Client: An isoleucine, one place from the end of the target's chain, sits between a tryptophan and a tyrosine in the site I want to understand. The target is a MOSC domain-containing protein from an unclassified Mesorhizobium, possibly just one domain of it.

Target: IAVRCAFRCRAGGREPWYPRGTEMRNERQLSIVAADELAVVAQRMGLAEIRPEWIGANLVIEGVPNLSMLPAGTLLFFKGGVTIKIDVQNGPCRIAGRSIAENAGMADVEAGALLFPKVAKRLRGVVAWVEKPGTVRVREEISVRVPEQWIY

Starting minibinder, 70 residues: NMTREEKRKRLRRVERAIIHYVLMQLAAAAGEDDPNPHIKTPDGEEVEDIDAEQFEALLDEREELIEALQ

The two are predicted to dock like this:
């Protein structure tokens, strides 16, 4: 699947949007969000956008439908050699909601903080880990491998 | 009113439908024709296709069932 990635580093400090790529160290935990899912959440909150950095996202992925619902153990293979494994669905919380409300300039920050968990269920992205280290670049293509689903 | 065992059976059916939809959407995004190479059932049951409205309704039902079973 062709996917555009956008990077925002959180480990050890702030990094700008980095066109040359960002190092993905082994066992680094990541917050990954989907651009289409954030757009839905923004619409439900009456906002023009939600920027991934407002909620601490490290990667933004495009072109993967229902990213937040991908099974645990799903592998994301970046064309440059990085492999990332999805761990769990990320839960939307009031802290992230408050960050959104503050950054977006909502008139009632507390109302926004409370609204986010309600409208962002299954749309807040995933928590993942770096399995194979390397450098991730903006707009790098990925492939998605889903583990065999055994359903009783 | 459903028993706990009936809720568990319903939850399993709901989760089958949800994951099938997710994987079918992923396959479609990748340009694949294979409707479901990644799902196994022990009894060989076919997994029901659903549309986007049904998907949203089943997601809500899943949350309700999980809460009720905790």
């Amino acid at each position: 699947i062709a996917v555009r990635c956008a990077f925002r580093c959180r480990a050890g400090g702030r990094e700008p949007w980095y066109p040359r790529g960002t190092e993905m160290r082994n066992e680094r935990q990541l917050s990954i969000v989907a651009a289409d899912e954030l757009a839905v959440v923004a619409q439900r909150m009456g906002l023009a956008e939600i920027r991934p950095e407002w909620i601490g996202a490290n990667l933004v992925i495009e072109g993967v439908p229902n990213l937040s619902m991908l099974p645990a153990g799903t592998l994301l293979f970046f064309k440059g050699g990085v492999t990332i494994k999805i761990d769990v669905q990320n839960g939307p919380c009031r802290i992230a909601g408050r960050s959104i409300a503050e950054n977006a300039g909502m008139a009632d920050v507390e109302a926004g903080a409370l609204l986010f968990p309600k409208v962002a269920k299954r749309l807040r992205g995933v928590v993942a880990w770096v399995e194979k280290p390397g450098t991730v670049r903006v707009r790098e293509e990925i492939s998605v491998r889903v583990p065999e689903q055994w359903i009783y | 009113n459903m028993t706990r065992e009936e809720k568990r059976k319903r939850l399993r059916r709901v989760e089958r439908a949800i994951i099938h939809y997710v994987l079918m959407q992923l396959a479609a995004a990748a340009g694949e024709d294979d409707p479901n190479p990644h799902i196994k059932t022990p009894d060989g049951e076919e997994v029901e296709d659903i549309d986007a409205e049904q998907f949203e309704a089943l997601l809500d039902e899943r949350e309700e069932l999980i809460e009720a079973l905790q």

Consultant: The binder's first helix and following loop meet that tail, around the target's Ile151, and the helix continues past the target's Met69 and Pro65. The second helix faces the target's Lys121 and Arg122. However plausible they seem, all structures and binding effects here are computed, not measured. Each candidate mutates the binder and is compared with the baseline, the best design so far.

Client: Take Glu56→Lys/Leu59→Tyr, in the second helix. Glu56 grazes the target's Arg122, and Leu59 rests against Arg122 and Met69.

Consultant: Predicted binding is reduced. Tyr59 adds a hydrogen bond to the target's Gln89, but Lys56 brings positive charge near its Arg44 and Arg122, and repulsion may outweigh the gain.

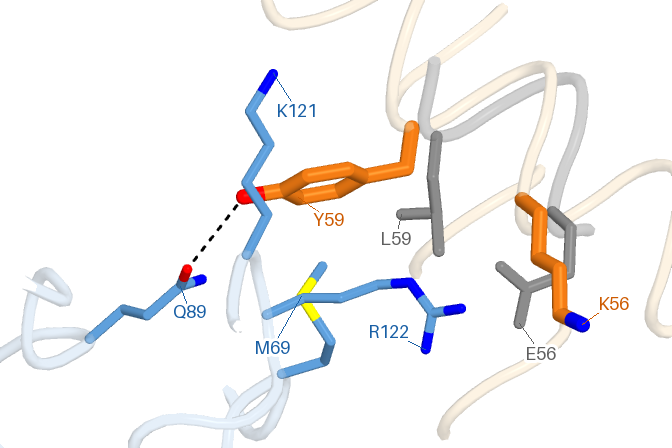
Glu56→Lys/Leu59→Tyr near Met69, Gln89, Lys121 and Arg122, with old side chains gray, new ones orange and target residues blue. The close-ups each come from a single predicted structure, whose polar contacts are dashed; some don't hold up in repeat predictions, and the text doesn't count them.

Client: And Arg12→Trp/Val22→Phe, in the first helix? Arg12 lies against the target's Tyr152 and hydrogen-bonds to its backbone, while Val22 contacts its Asn66 and Met69.

Consultant: The predicted effect is strongly negative, and no reliable binding arrangement emerges. A phenyl ring may not fit in valine's space, though the tryptophan could also be responsible.

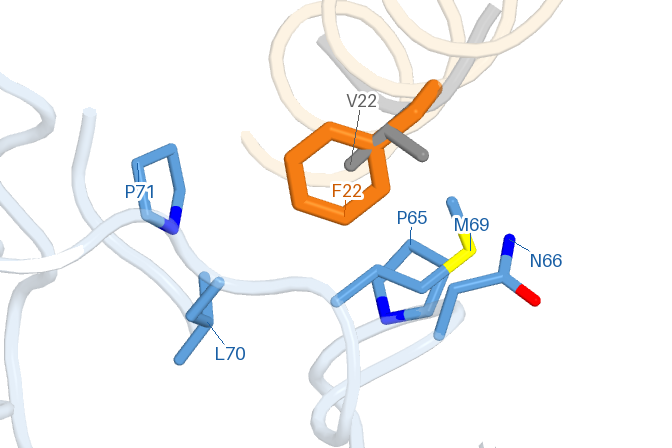
Val22→Phe beside the target's Asn66, Met69 and Leu70.

Client: What about Tyr21→His/Ala30→Trp? Tyr21 brushes the target's Asn66, and Ala30 has no lasting contact.

Consultant: The pair is computed to be unfavorable. Trp30 reaches the target's Ser143 and Val144, while His21 makes no consistent contact. The contacts leave the decline unexplained.

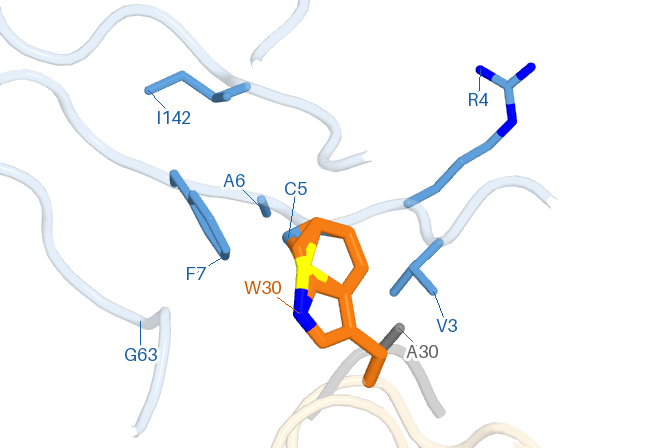
Ala30→Trp near the target's Val3, Cys5 and Ile142.

Client: Arg12→Met/Leu26→Val changes the Tyr152 contact again. Leu26 lightly touches the target's Val64, Pro65, Leu70, Val144 and Val146.

Consultant: This reduces predicted binding. Met12 stays against Tyr152 without the hydrogen bond, and Val26 contacts only Val144. Either the missing bond or poorer filling of that nonpolar patch could matter.

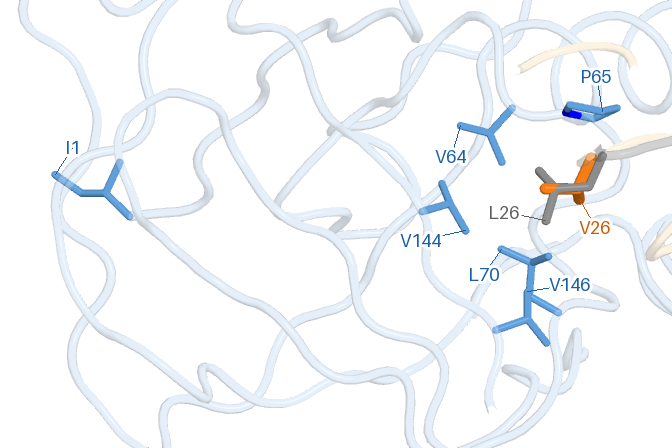
Leu26→Val among the target's Val64, Leu70, Val144 and Val146.

Client: How does Val22→Ala/Glu56→Arg fare? These border the target's Asn66 and Met69, and its Arg122, respectively.

Consultant: Predicted binding is greatly reduced, with no trustworthy model of the complex. Alanine may leave a gap, and arginine may repel Arg122, but the two effects cannot be separated.

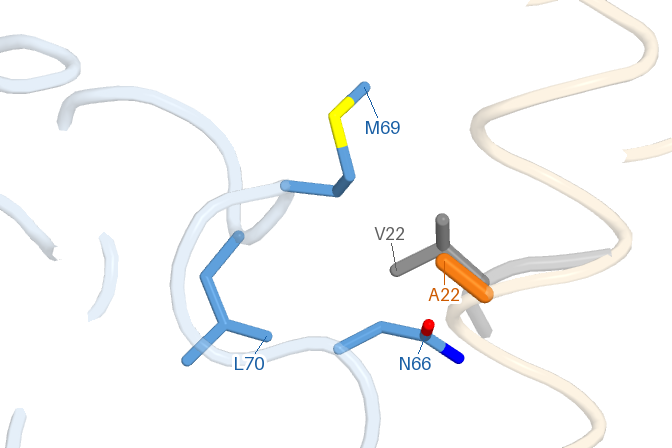
Val22→Ala beside the target's Asn66, Met69 and Leu70.

Client: Consider Arg12→Gln/Ala29→Met. Arg12 holds the target's Tyr152, and Ala29 sits against its Pro65.

Consultant: The predicted effect is negative. Gln12 keeps both the packing and the hydrogen bond, and Met29 still meets Pro65, so the contacts offer no clear cause.

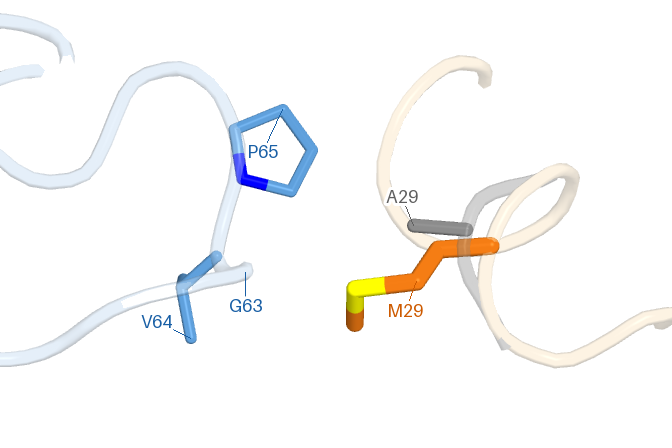
Ala29→Met by the target's Gly63, Val64 and Pro65.

Client: And Leu26→Gly/Glu63→Met? Leu26 faces the nonpolar patch, and Glu63 forms a salt bridge with the target's Lys121.

Consultant: This is computed to be highly unfavorable, and the binder's placement becomes uncertain. Glycine removes the side chain and tends to destabilize helices, while methionine cannot form a salt bridge. Both may contribute.

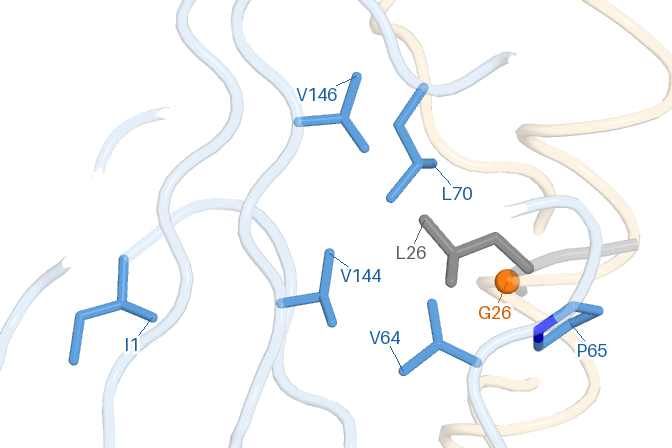
Leu26→Gly near the target's Val64, Pro65, Leu70 and Val144.

Client: Leu26→Ala/Glu56→Gln alters the same leucine, along with the glutamate skirting the target's Arg122.

Consultant: Predicted binding is sharply reduced. Ala26 only grazes the target's Pro65, and Gln56 has no stable contact. Every smaller residue at 26 has accompanied a decline, suggesting that leucine's light contacts add up to useful filling.

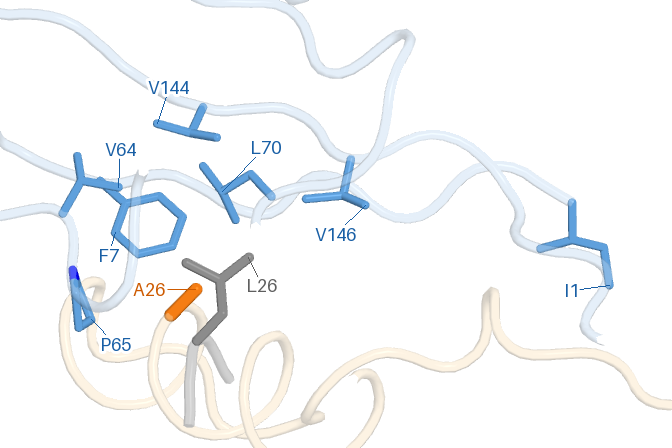
Leu26→Ala near the target's Pro65, Leu70, Val144 and Val146.

Client: What happens with Phe55→Met/Leu59→Lys? Phe55 leans on the target's Asn66, and Leu59 on its Met69 and Arg122.

Consultant: The effect on predicted binding is negative. Met55 hardly reaches Met69, and Lys59 keeps Met69 but loses Arg122. Thinner packing and an added positive charge are both plausible causes.

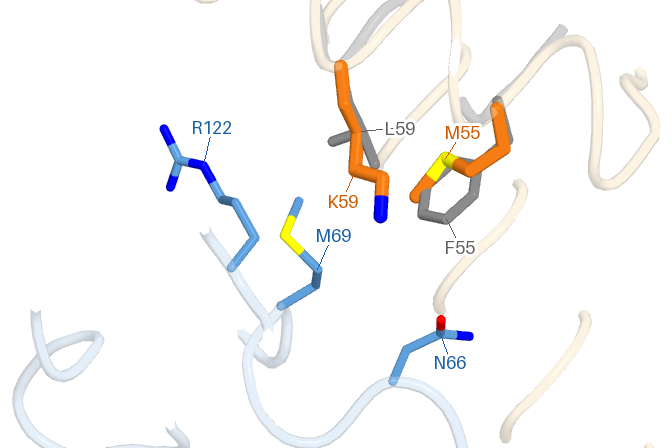
Phe55→Met/Leu59→Lys beside the target's Asn66, Met69 and Arg122.

Client: And Glu56→Leu/Leu59→Phe, at the two positions bordering the target's Arg122?

Consultant: They are computed to be unfavorable. Phe59 retains the target's Met69 and Arg122, but Leu56 has no regular partner, and the binder's Phe55 leaves Asn66. Losing an acid near this basic patch may be costly, or the ring may fit less well.

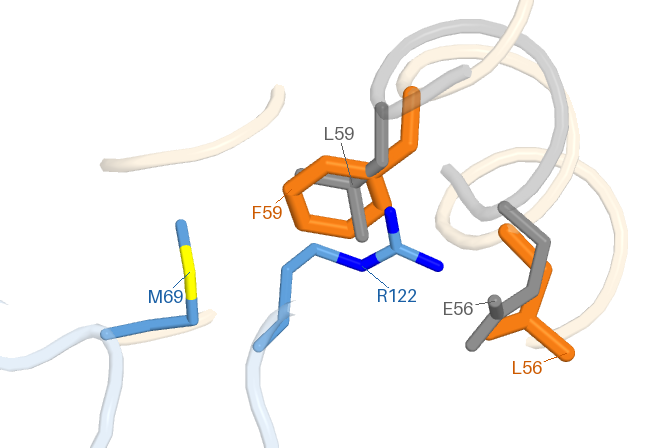
Glu56→Leu/Leu59→Phe near the target's Met69 and Arg122.

Client: Take Glu56→Gln/Glu63→Asp. Glu56 just reaches the target's Arg122, and Glu63 pairs with its Lys121.

Consultant: Predicted binding is essentially unchanged, so the starting design remains the baseline. Asp63 bridges both Lys121 and Arg122, perhaps offsetting the charge lost at 56. Gln56 is tolerated here, which points toward Ala26 in the earlier pairing.

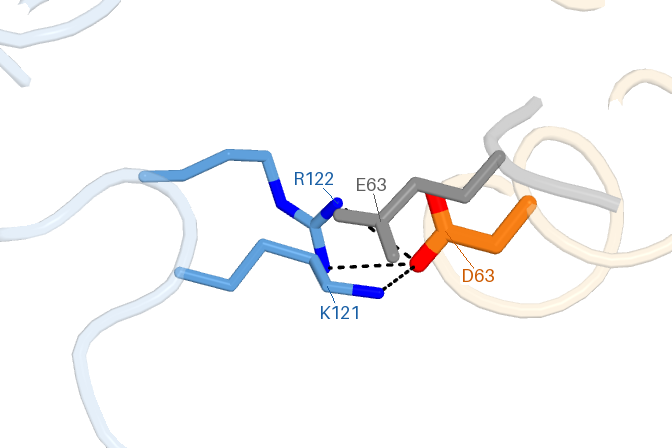
Glu63→Asp facing the target's Lys121 and Arg122.

Client: What about Arg16→Val/Glu63→Asp? Arg16 lies against the target's Ile151, and Glu63 again starts with only Lys121.

Consultant: Predicted binding is improved, and both mutations enter the baseline. Val16 keeps the Ile151 contact, the binder's Arg12 gains one, and its Ile39 loses one. Asp63 again forms both salt bridges. Nonpolar valine plausibly suits isoleucine, though neither mutation is tested alone.

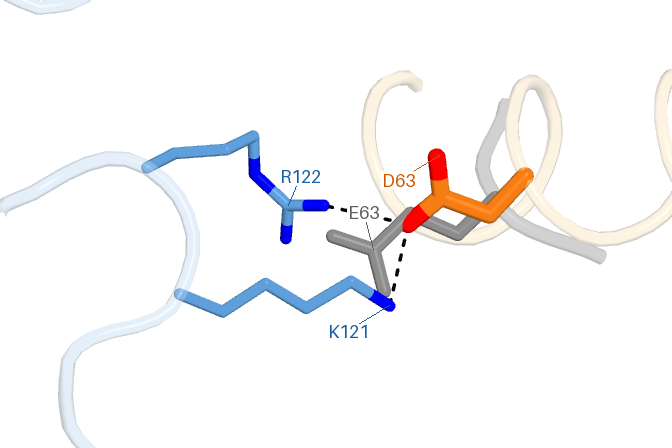
Glu63→Asp with the target's Lys121 and Arg122.

Client: And Ile18→Glu/Val22→Pro? Ile18 skims the target's Met69, while Val22 rests on Met69 and Asn66.

Consultant: The predicted effect is severely negative, leaving no dependable bound structure. Proline breaks a backbone hydrogen bond in mid-helix, and glutamate puts charge beside a nonpolar side chain. Either could disrupt this contact.

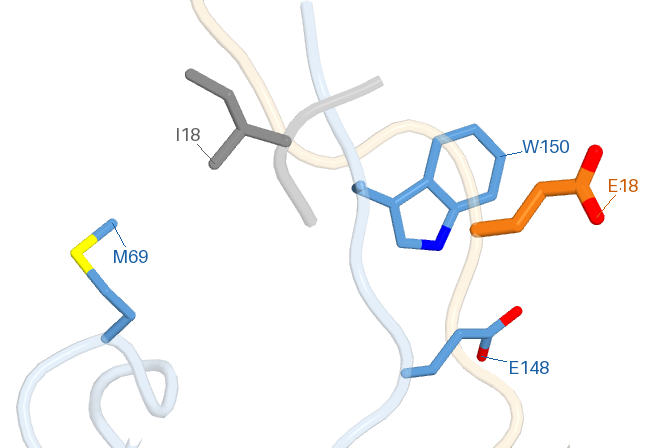
Ile18→Glu, laid onto the earlier design's pose, near the target's Met69, Glu148 and Trp150.

Client: His38→Asn/Thr41→Ser is in the binder's loop. His38 shares a backbone hydrogen bond with the target's Gln149, and Thr41 brushes its Ile151.

Consultant: The pair is computed to be favorable and joins the baseline. Asn38 only grazes the target's Glu148 and Gln149, and Ser41 still brushes Ile151. The contacts do not explain the gain, though the loop may adopt its shape more easily.

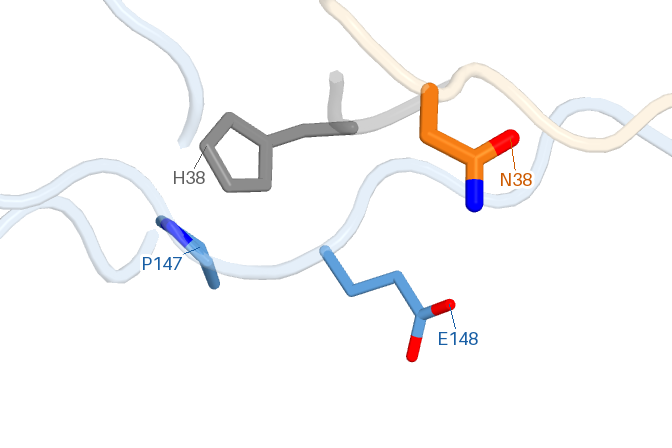
His38→Asn beside the target's Pro147 and Glu148.

Client: How about Ala29→Ile/Arg62→Ser? Ala29 meets the target's Pro65, and Arg62 sits near the similarly charged Arg122 of the target.

Consultant: Predicted binding is markedly reduced. Ile29 stays on Pro65 and Ser62 has no steady partner, while the binder's Ile19 loses the target's Gln149 and Leu59 loses a backbone hydrogen bond to Arg122. Removing repulsion should help, so branched isoleucine may be shifting the helix, although serine also favors helices less than arginine does.

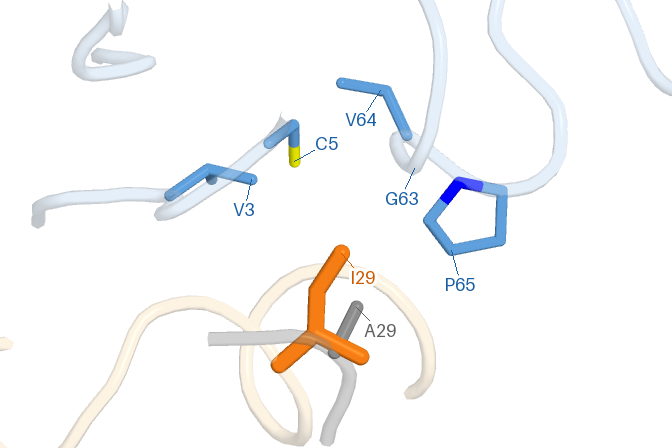
Ala29→Ile near the target's Gly63, Val64 and Pro65.

Client: And Ile19→Met/Arg62→Glu? Ile19 contacts the target's Pro71 and Gln149, and Arg62 still neighbors its Arg122.

Consultant: The predicted effect is positive, and both are carried forward. Met19 keeps those contacts and adds the target's Ile151, while Glu62 turns repulsion into a salt bridge with Arg122. The binder's Ile39 regains Ile151, and Phe55 settles on Met69. Better packing and charge matching probably both help.

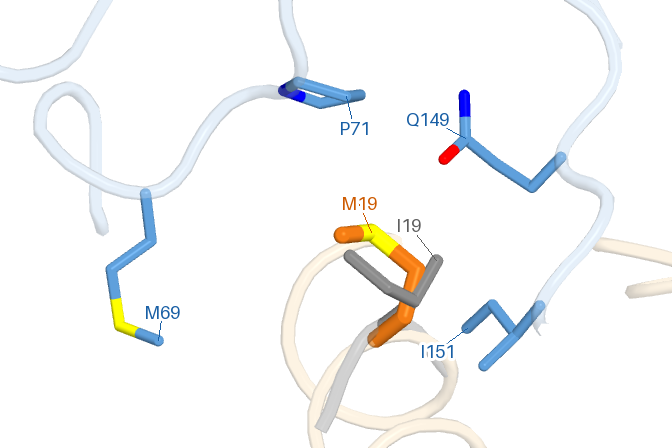
Ile19→Met among the target's Met69, Pro71, Gln149 and Ile151.

Client: Consider Asn36→Lys/Lys40→Arg. Asn36 grazes the target's Ile1. Lys40 lies on its Trp150 and makes backbone hydrogen bonds with its Gln149 and Ile151.

Consultant: There is no appreciable change in predicted binding, and the baseline stays. Arg40 keeps those interactions and adds a salt bridge to the target's Glu148, while Lys36 has no lasting contact. The backbone bonds may matter more than which basic side chain is present.

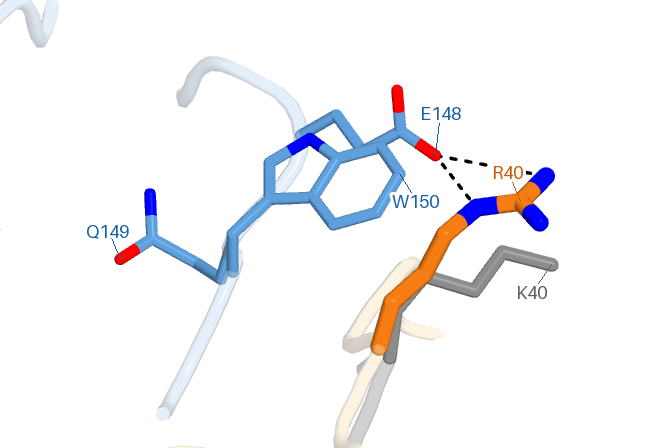
Lys40→Arg beside the target's Glu148, Gln149 and Trp150.

Client: What of Arg12→Gln/Ala29→Gln? Arg12 now rests on the target's Ile151 and Tyr152, and Ala29 on its Pro65.

Consultant: Predicted binding is about the same, so neither is kept. Gln12 retains only Tyr152, and Gln29 stays on Pro65. Position 29 can apparently accept a longer side chain, so size alone does not explain the methionine and isoleucine candidates.

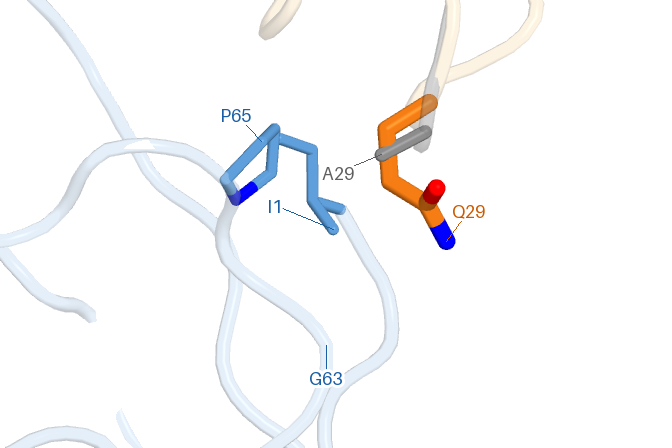
Ala29→Gln near the target's Ile1, Gly63 and Pro65.

Client: And Lys40→Arg/Glu53→Ala? Lys40 runs along the target's tail at Trp150, while Glu53 has no consistent target contact.

Consultant: The predicted effect is neutral, leaving the baseline in place. Arg40 again pairs with the target's Glu148 and keeps the backbone bonds, and Ala53 stays out of contact. That salt bridge may be too exposed to water to add much.

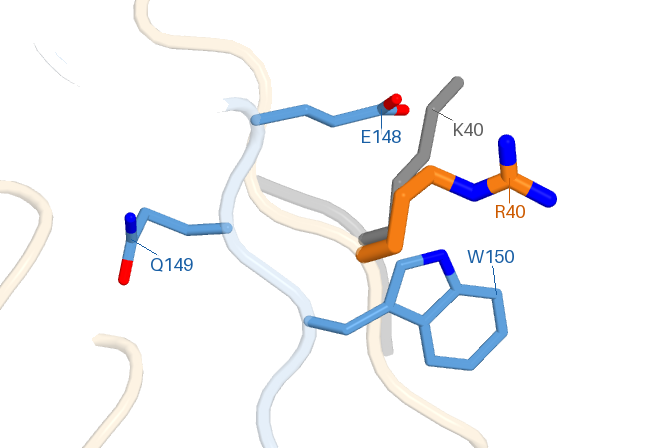
Lys40→Arg with the target's Glu148, Gln149 and Trp150.

Client: Which design is best overall?

Consultant: The one carrying Arg16→Val/Ile19→Met/His38→Asn/Thr41→Ser/Arg62→Glu/Glu63→Asp. Its predicted binding is greatly improved over the start, and its interface is modelled with confidence.

Its sequence is: NMTREEKRKRLRRVEVAIMHYVLMQLAAAAGEDDPNPNIKSPDGEEVEDIDAEQFEALLDEEDELIEALQ

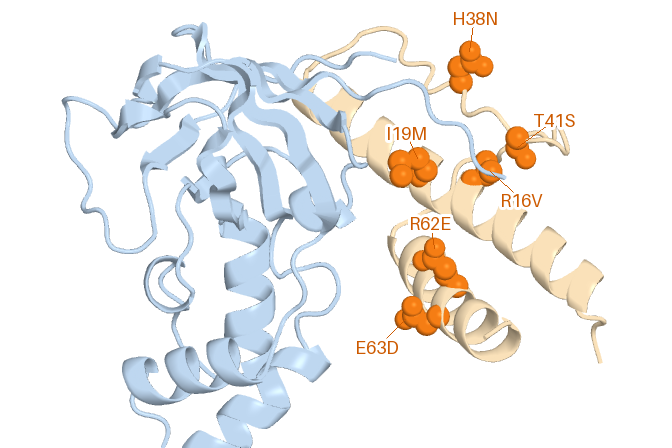
The whole final complex, target pale blue and binder pale orange, with side chains that differ from the start as orange spheres.

Client: So what does this target want from a binder?

Consultant: At the target's tail, the predictions favor nonpolar packing around Ile151 from the binder's Val16, Met19 and Ile39, with Arg12 and Pro42 against Tyr152. Position 40, whether lysine or arginine, supplies backbone hydrogen bonds to Gln149 and Ile151, with Asn38 and Ser41 favored as a pair nearby.

In the middle, they favor Val22 against the target's Asn66 and Met69, Leu26 over the nonpolar patch, finally contacting Val3 and Cys5, and alanine or glutamine at 29 against Pro65. On the second helix, they favor keeping Phe55 and Leu59 for packing, with acids at 62 and 63 facing the target's Lys121 and Arg122.

They argue against positive charge near that basic pair, shrinking Leu26, and replacing Val22 with phenylalanine, alanine or proline. Because the mutations come in pairs, these preferences remain inferences, and an added contact does not by itself mean better predicted binding.